Mutations in a minibinder designed against BrxE

Target, the BREX-6 system BrxE protein from Bdellovibrionales (possibly a single domain): MKKQKAIQAIEQEGILLVYPIKNSPEPDSLWAHLWPRSKMVWEWDADADHKVSDLWLLKEELSRSGKVVYAKWYQNRATFFSQEAFVNMLAFQRSEAPLSPNSQVILEALEMDSPLSTKQLKEIADLQGRDMESTYNRAMKTLWQRLLIVAFGEVEDSSFPSTAVGASRTLFEPLWEQSLAISPEKAEAYLIKKLGVENKFWKFAKKIQATKT

Starting binder, 94 residues: MKRSREEVEKELEKFQKKVEAYLEETVEEFGLDPKTSEDDIDAVVLFVFLDFFSDSGLNIPPFDFGDPFIKELFKALYKKLKKLFRKLIRKRRR

Modelled complex:
């Protein structure tokens, strides 16, 4: 029930954050569609309605469903795309700009074997340890912003399960291939029609696209 | 998933140190200032928790812990981070 409603909202809007930023109505979020009159509040009472926790579990389920795409795209925040919005965003943002060495190593590892956990990626990239945390996060942020990686469920490889990350080209190959057939101009037209010229996701997409030069 | 007290405390210490290292950048990224409402500060602290949970292997809902001791550890950290954000926000307006 709640999963079907969430997928429908993502498909209707094209792009949604999972949780709102400072309870603001913009950028739009899955939270706002599920509970339009509730502010995001952390409930500690065992008998309370645990909306934050419910959405957290739903987000994981959605990420591995294959029906919508989860990436830390909008300003490094959890973002869902409909499949059609994802295809057009790939086409619009497509860049030949080189990646940093750390981003390239991570992406190559994921293209060979997806999905992987943060722990596995840090080991492969030799970015383990507290002093490498900022370097790892910077490398991943580039991959997220360019939609070269996606989240896909969880991996049980530590004391706690962690988000599984995979290469977009590996885990969503049909969508990746569809994006290659769409001109940047056609993709732009789709995104403007879907989101609107004043939409914060659209403005962010333009900012990312402008930096690829 | 069952976790020992020691495992949770160790992971929460790592999380706290990570947040403290980026506290000023977080305030700046979210545009926090003295006019920011308590609800909005709560939303930011919650976002930081959820982001940490997704990246650091604490991928569990923070308030359905079967162990009251572990639940109180998360509550204490949540309150501490909220106070740190409030202090930094007020300090930056001086």
């Amino acid at each position: 029930m709640k999963k079907q409603k969430a997928i429908q909202a993502i498909e209707q809007e094209g792009i949604l954050l999972v949780y709102p930023i400072k309870n603001s109505p913009e950028p739009d979020s899955l939270w706002a569609h599920l509970w339009p009159r509730s502010k995001m509040v952390w409930e500690w009472d065992a008998d309370a309605d645990h909306k934050v926790s419910d959405l957290w579990l739903l987000k994981e389920e959605l990420s591995r469903s294959g029906k919508v795409v989860y990436a830390k795209w909008y300003q490094n925040r959890a973002t869902f795309f409909s499949q059609e919005a994802f295809v057009n965003m790939l086409a619009f943002q497509r860049s030949e700009a080189p990646l940093s060495p750390n981003s390239q190593v991570i992406l190559e590892a994921l293209e060979m074997d997806s999905p992987l956990s943060t722990k596995q990626l840090k080991e492969i990239a030799d970015l383990q340890g507290r002093d490498m945390e900022s370097t790892y996060n910077r490398a991943m942020k580039t991959l997220w912003q360019r939609l070269l990686i996606v989240a896909f469920g969880e991996v049980e490889d530590s004391s706690f399960p962690s988000t599984a990350v995979g290469a977009s080209r590996t885990l969503f190959e049909p969508l990746w291939e569809q994006s290659l057939a769409i001109s940047p101009e056609k993709a732009e037209a789709y995104l403007i029609k879907k989101l609107g010229v004043e939409n914060k996701f659209w403005k962010f997409a333009k900012k990312i696209q402008a930096t690829k030069t | 998933m069952k976790r020992s007290r020691e495992e949770v405390e160790k992971e929460l210490e790592k999380f706290q140190k990570k947040v403290e290292a980026y506290l000023e950048e977080t305030v700046e990224e979210f545009g926090l200032d003295p006019k920011t409402s308590e609800d909005d500060i709560d939303a930011v602290v919650l976002f930081v928790f959820l982001d940490f949970f997704s990246d650091s292997g604490l991928n569990i809902p923070p308030f359905d812990f079967g162990d009251p001791f572990i639940k109180e550890l998360f509550k204490a950290l949540y309150k501490k981070l909220k106070k740190l954000f409030r202090k930094l926000i007020r300090k930056r307006r001086r």

In the starting model, the binder's second helix lay across target Tyr19, Trp42 and Trp56, between target Lys22, Lys72 and Arg77. Its first helix reached target Arg77 and Glu133, its third met target Trp44, and its loops touched target Phe160. All structures and effects on binding were computed, not measured. Each trial mutated the current lead, initially the starting binder, and was compared with it.

Trial 1. E29R/A43G/F74Y came out behind in the prediction and was dropped. No reliable complex was obtained. Binder Glu29 had formed a salt bridge with target Arg77, which arginine might repel. Binder Ala43 and Phe74 had rested against target Lys22 and Trp44, respectively, and glycine may have loosened the second helix.

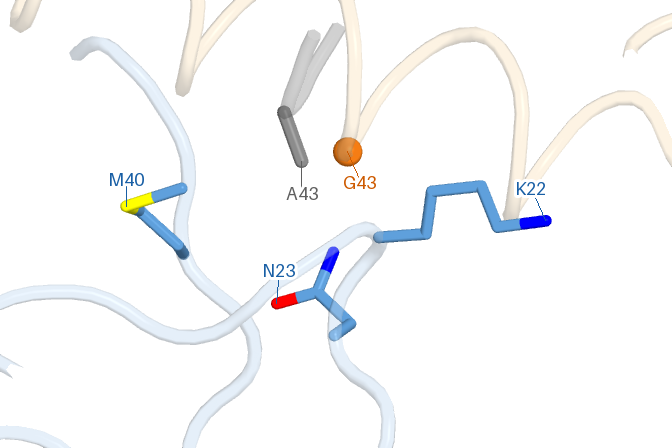
A43G overlaid on the earlier pose near target Lys22, Asn23 and Met40, with the old side chain gray, the new orange and target residues blue. These views use one predicted model apiece and draw its polar contacts as dashes; only those that persist from model to model count as bonds in the text.

Trial 2. A43T/F47T/Y78F was predicted to be beneficial and became the current lead. Binder Thr43 kept alanine's contact with target Lys22 and hydrogen-bonded to target Asn23. Binder Thr47 still touched target Arg77, adding contact with target Tyr19 and a hydrogen bond to the target Pro20 backbone. Small hydroxyl-bearing residues apparently suited this loop's polar groups. Binder Phe78, like tyrosine, lay against target Trp42 and Trp44.

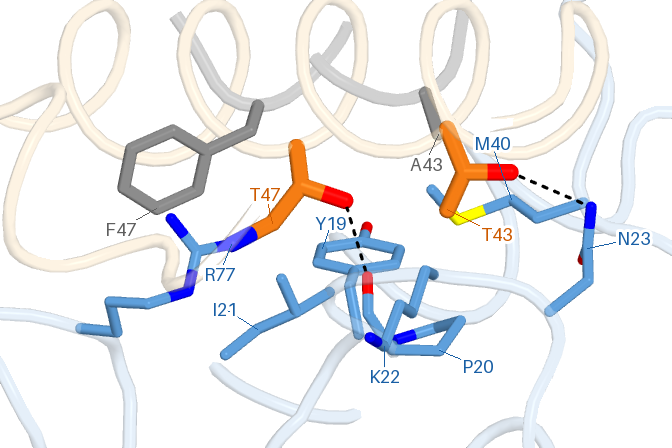
A43T/F47T beside target Tyr19, Pro20, Asn23 and Arg77.

Trial 3. E25N/D40S/K71T fell far behind in the prediction, yielding no dependable pose. Binder Glu25 had hydrogen-bonded to target Ser134, and binder Lys71 had touched target Trp44. Binder Asp40 had lain against target Lys22 while bonding to the target Asn23 backbone. The shorter, uncharged replacements may have failed to sustain these contacts.

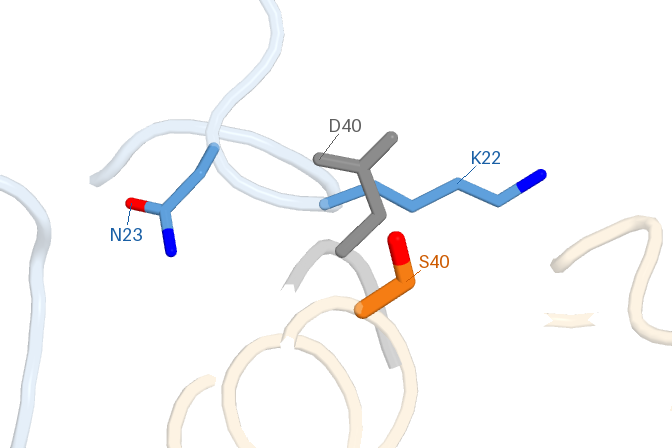
D40S beside target Lys22 and Asn23.

Trial 4. L50Q/F53L/F65Y was predicted to be strongly deleterious. Its placement was uncertain. Binder Leu50 had nestled among target Tyr19, Trp42, Val52 and Trp56, where burying a polar amide would probably be costly. Binder Phe53 had contacted target Trp56 and Phe160, and binder Phe65 had met target Trp42 and Trp44.

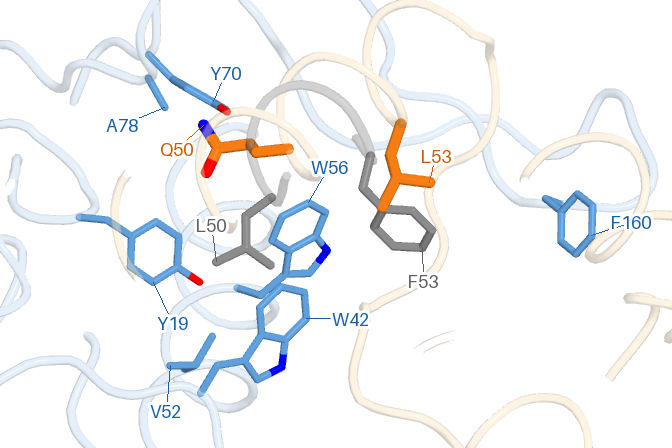
L50Q/F53L among target Tyr19, Trp42, Val52, Trp56 and Phe160.

Trial 5. F53L/I60V/F65L was neutral in the prediction and was not kept. Binder Leu53 retained target Trp56 but lost target Phe160, which binder Val60 only grazed, as isoleucine had. Binder Leu65 still met target Trp42 and Trp44. Tolerance of F53L here pointed to L50Q or F65Y as the likelier liability in trial 4.

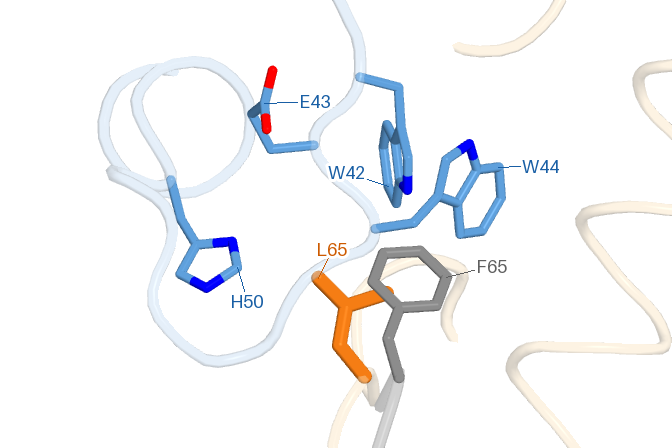
F65L beside target Trp42 and Trp44.

Trial 6. F49L/L58I/F74L also came out level in the prediction, leaving the current lead unchanged. Binder Leu49 preserved contact with target Trp42, and binder Ile58 sat more closely against target Phe160. Binder Leu74 reached target Trp42 as well as Trp44. Aromatic rings therefore seemed dispensable at binder positions 49 and 74.

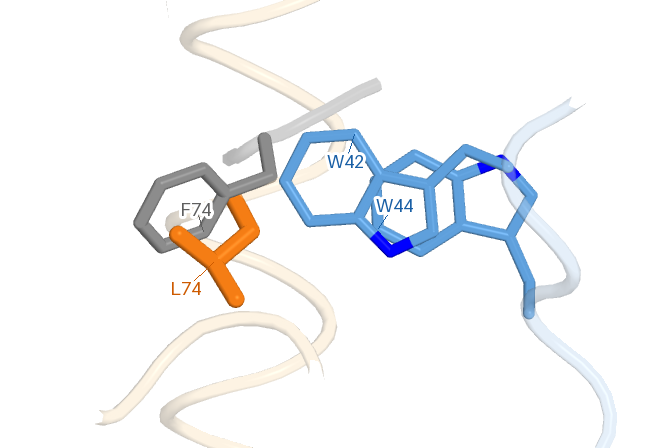
F74L beside target Trp42 and Trp44.

Trial 7. For D40Y/D51W/K75V, the predicted effect was severely deleterious. No credible pose emerged. Bulky aromatics replaced binder Asp40, beside target Lys22, and binder Asp51, which had formed a salt bridge with target Arg77. Lost charge pairing or crowding could have been responsible, as could shortening binder Lys75, which had lain against target Trp44.

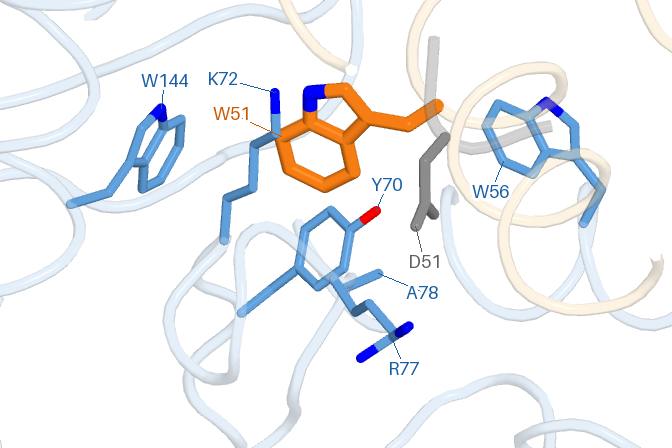
D51W near target Trp56, Lys72 and Arg77.

Trial 8. T47S/F63I/F78M was predicted to be neutral and was set aside. Binder Ser47 exchanged threonine's contacts with target Tyr19 and Pro20 for a hydrogen bond to target Arg77. Binder Ile63 lost target Trp42 and Trp56, and binder Met78 lost target Trp44 and merely brushed Trp42. New hydrogen bonds, including one from binder Asn59 to target Glu154, may have compensated.

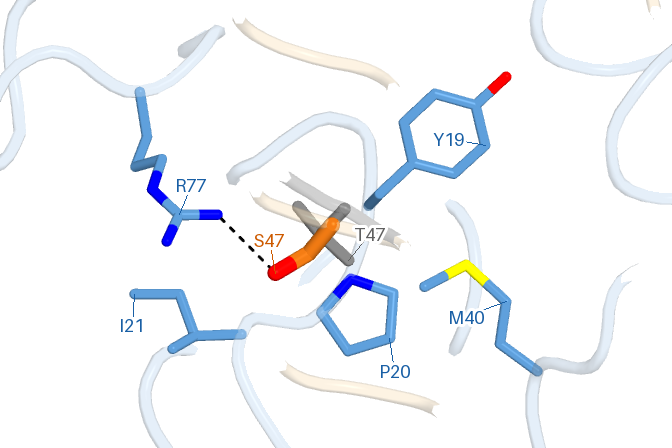
T47S near target Tyr19, Pro20 and Arg77.

Trial 9. Y22G/D40F/D55G came out far behind in the prediction, with no trustworthy complex. Binder Tyr22 had only skimmed target Asn76, but binder Asp55 had paired with target Lys72, and binder Asp40 had engaged target Lys22 and Asn23. Removing these acids probably weakened attraction to the lysines, while the glycines may have destabilized their helices.

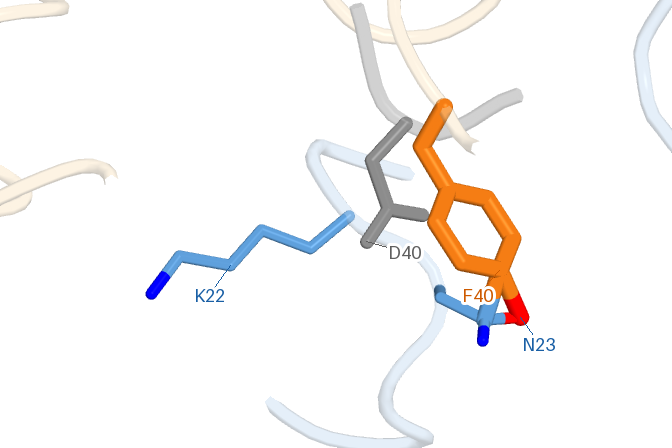
D40F beside target Lys22 and Asn23.

Trial 10. L46K/S54A/I60P came out ahead in the prediction and became the current lead. Like leucine, binder Lys46 lay against target Met40 and Trp42, but it also hydrogen-bonded to the Met40 backbone, plausibly combining a nonpolar stem with a useful polar tip. Binder Ala54 kept serine's contact with target Trp56 and added to its backbone bonding with target Thr163. Binder Pro60 made no consistent contact but may have stiffened its loop.

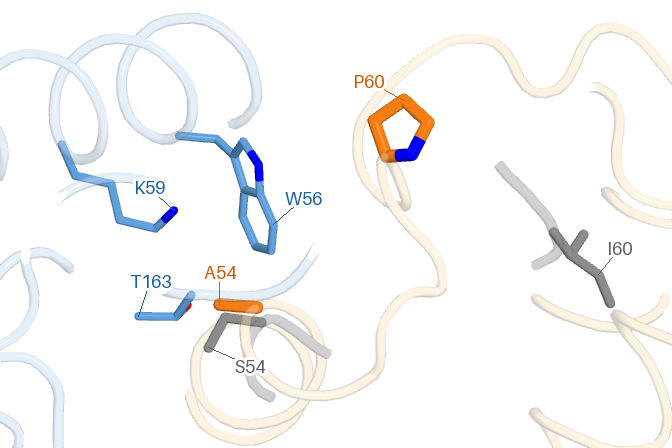
S54A/I60P near target Trp56, Lys59 and Thr163.

Trial 11. V8M/F74M/K75D was predicted to be strongly deleterious. Binder position 8 remained off the interface, and binder Met74 still touched target Trp44. Binder Asp75, however, scarcely reached that ring, which lysine's long chain had contacted. Binder Lys46 also lost target Met40. Poorer coverage of Trp44 may have contributed.

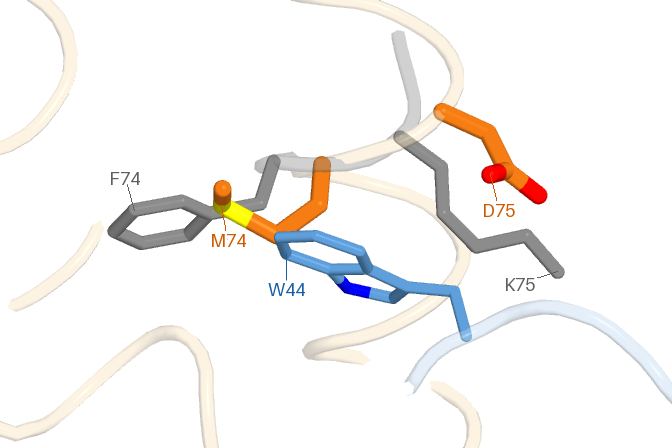
F74M/K75D beside target Trp44.

Trial 12. With K2S/R3P/K75D, the design fell far behind in the prediction. Binder position 2 had no stable contact before or after, and binder Pro3 preserved arginine's contact with target Phe160. Binder Asp75 left target Trp44 and approached target Asp45, suggesting charge repulsion. Binder Asp39 and Asp40 also lost hydrogen bonds to target Asn23.

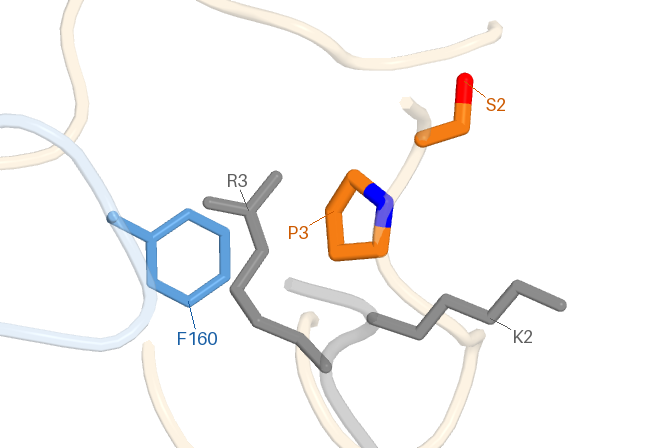
R3P/K2S near target Phe160.

Trial 13. F30Y/V48Y/L50R proved highly deleterious in the prediction. The binder could not be placed reliably. Binder Phe30 had contacted target Arg77, which binder Val48 had only brushed. Arginine at binder position 50 would bring a charge into the hydrophobic cluster around target Trp42 and Trp56, a plausible penalty, although the tyrosines might also have caused crowding.

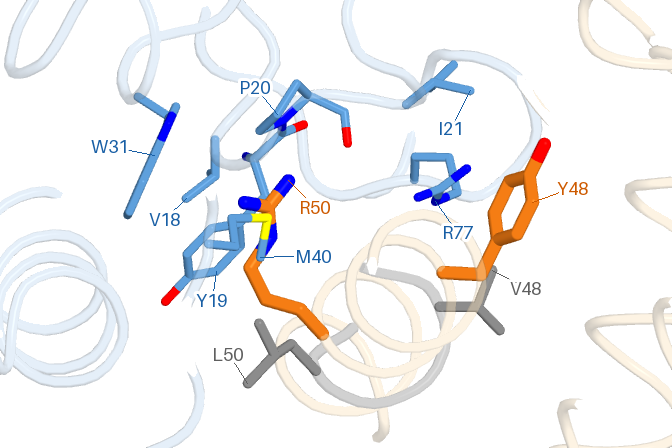
L50R/V48Y overlaid on the earlier pose near target Tyr19, Pro20, Met40 and Arg77.

Trial 14. E7D/K18R/D40N came out far behind in the prediction and gave no convincing pose. Binder Glu7 had lacked a regular partner, and arginine could in principle have preserved the salt bridge from binder Lys18 to target Glu133. Suspicion thus fell on D40N, which roughly retained aspartate's shape but removed its charge beside target Lys22.

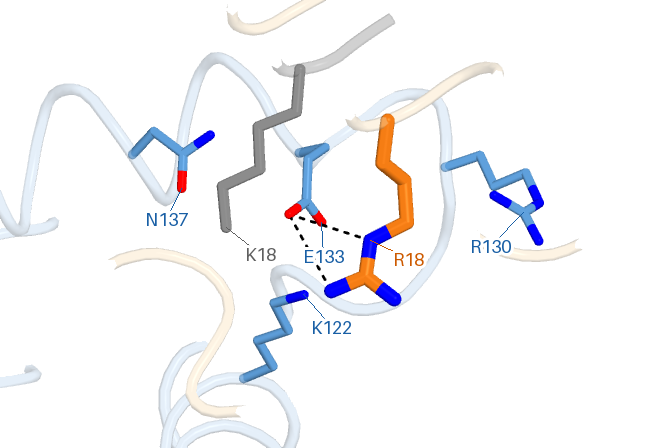
K18R near target Lys122, Arg130, Glu133 and Asn137.

Trial 15. K17Q/K18N/N59S was predicted to be beneficial and was carried forward. Binder Asn18 replaced the salt bridge to target Glu133 with hydrogen bonds to both Glu133 and target Asn137. Binder Gln17, like lysine, only grazed target Arg130, although removing positive charge nearby may have eased repulsion. Binder Ser59 gave up asparagine's hydrogen bonds to target Trp56 and Glu154, suggesting they were dispensable.

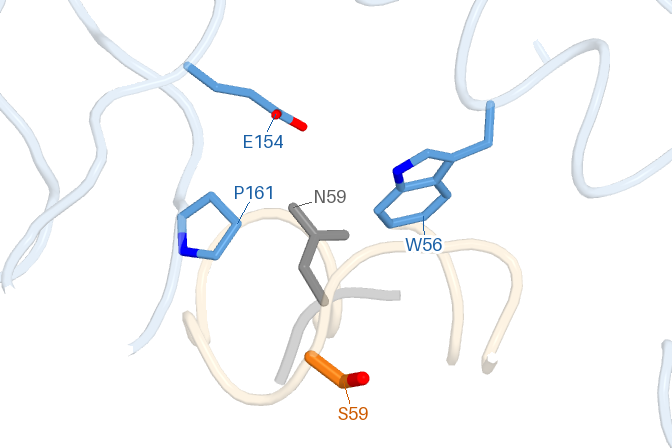
N59S near target Trp56, Glu154 and Pro161.

Trial 16. R3F/Y22E/D39E came out ahead in the prediction and became the current lead. Binder Tyr22 had hydrogen-bonded to target Gln75 and Arg77. Glutamate instead bonded to target Asn76 and formed a salt bridge with Arg77, probably a better match for that positive charge. Binder Phe3 retained contact with target Ser159 and Phe160. Binder Glu39 kept its backbone bond to target Asn23 but lost the salt bridge to target Lys39.

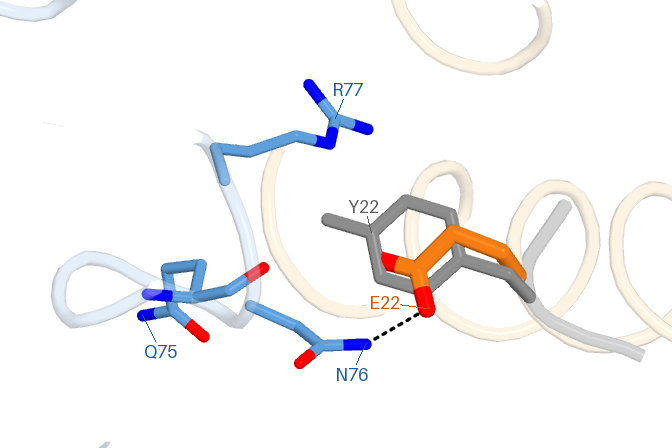
Y22E beside target Gln75, Asn76 and Arg77.

Trial 17. D64A/F74M/K91R was predicted to be strongly deleterious. Binder positions 64 and 91 had no persistent contacts in either design, and binder Met74 still met target Trp44. The binder's first helix lost contacts with target Arg130 and Glu133, but the local contacts at the mutated positions did not explain the decline.

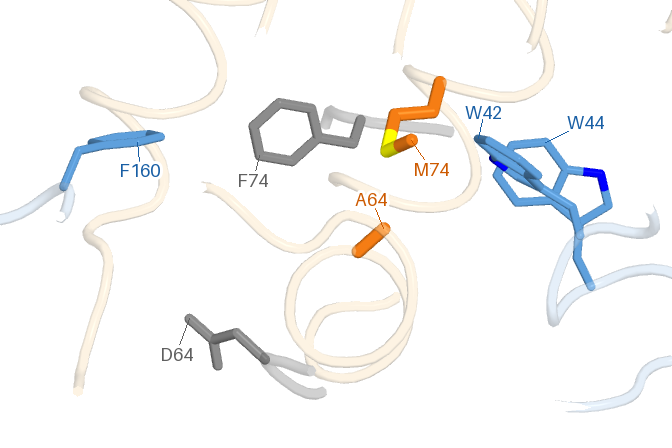
F74M/D64A near target Trp42, Trp44 and Phe160.

Trial 18. F3P/F53M/F74M came out far behind in the prediction. Binder Pro3 kept target Phe160 but lost Ser159, while binder Met53 and Met74 retained target Trp56 and Trp44, respectively. The first helix lost contacts with target Arg130 and Asn137. Every variant containing F74M had fared badly, perhaps because flexible methionine supported the interface less well than phenylalanine or leucine, but it was never tested alone.

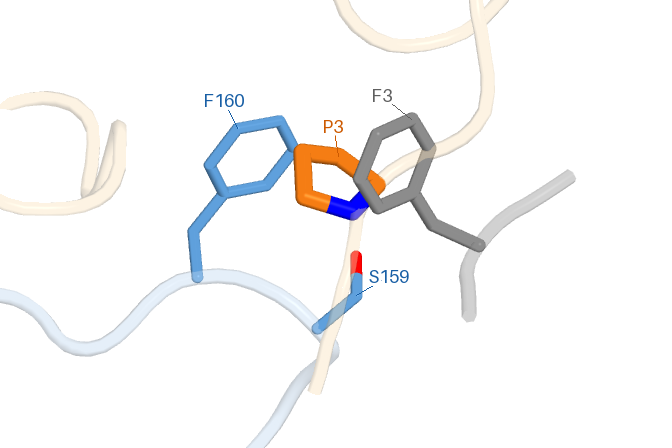
F3P beside target Ser159 and Phe160.

The best design, from trial 16, combined the mutations of trials 2, 10, 15 and 16. It came out far ahead of the starting binder in the prediction, with a confidently modelled interface.

Final binder: MKFSREEVEKELEKFQQNVEAELEETVEEFGLDPKTSEEDIDTVVKTVFLDFFADSGLSPPPFDFGDPFIKELFKALFKKLKKLFRKLIRKRRR

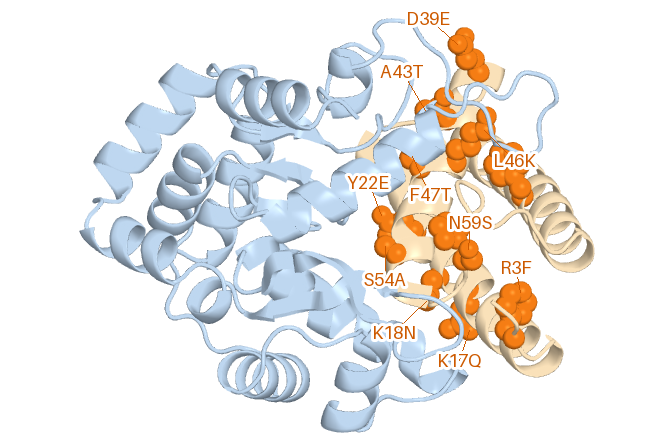
The final complex, with the target pale blue, the binder pale orange and side chains differing from the start as orange spheres.

Because mutations came in groups, individual preferences remained inferences. The predictions favored a hydrophobic center, with binder Leu50 among target Tyr19, Trp42, Val52 and Trp56, and phenylalanine or leucine at binder positions 49, 53 and 74. Binder Lys75 against target Trp44 and Ala54 against target Trp56 and Thr163 flanked this center.

Around it, the predictions favored acids at binder positions 22, 40, 51 and 55, facing target Arg77, Lys22 and Lys72. Hydrogen-bonding side chains suited binder positions 43 (threonine), 47 (threonine or serine), 46 (lysine) and 18 (asparagine). The predictions disfavored variants that replaced binder Asp40, put a polar or charged residue at position 50, shortened or acidified Lys75, placed methionine at 74 or proline at 3, or introduced glycine into the helices.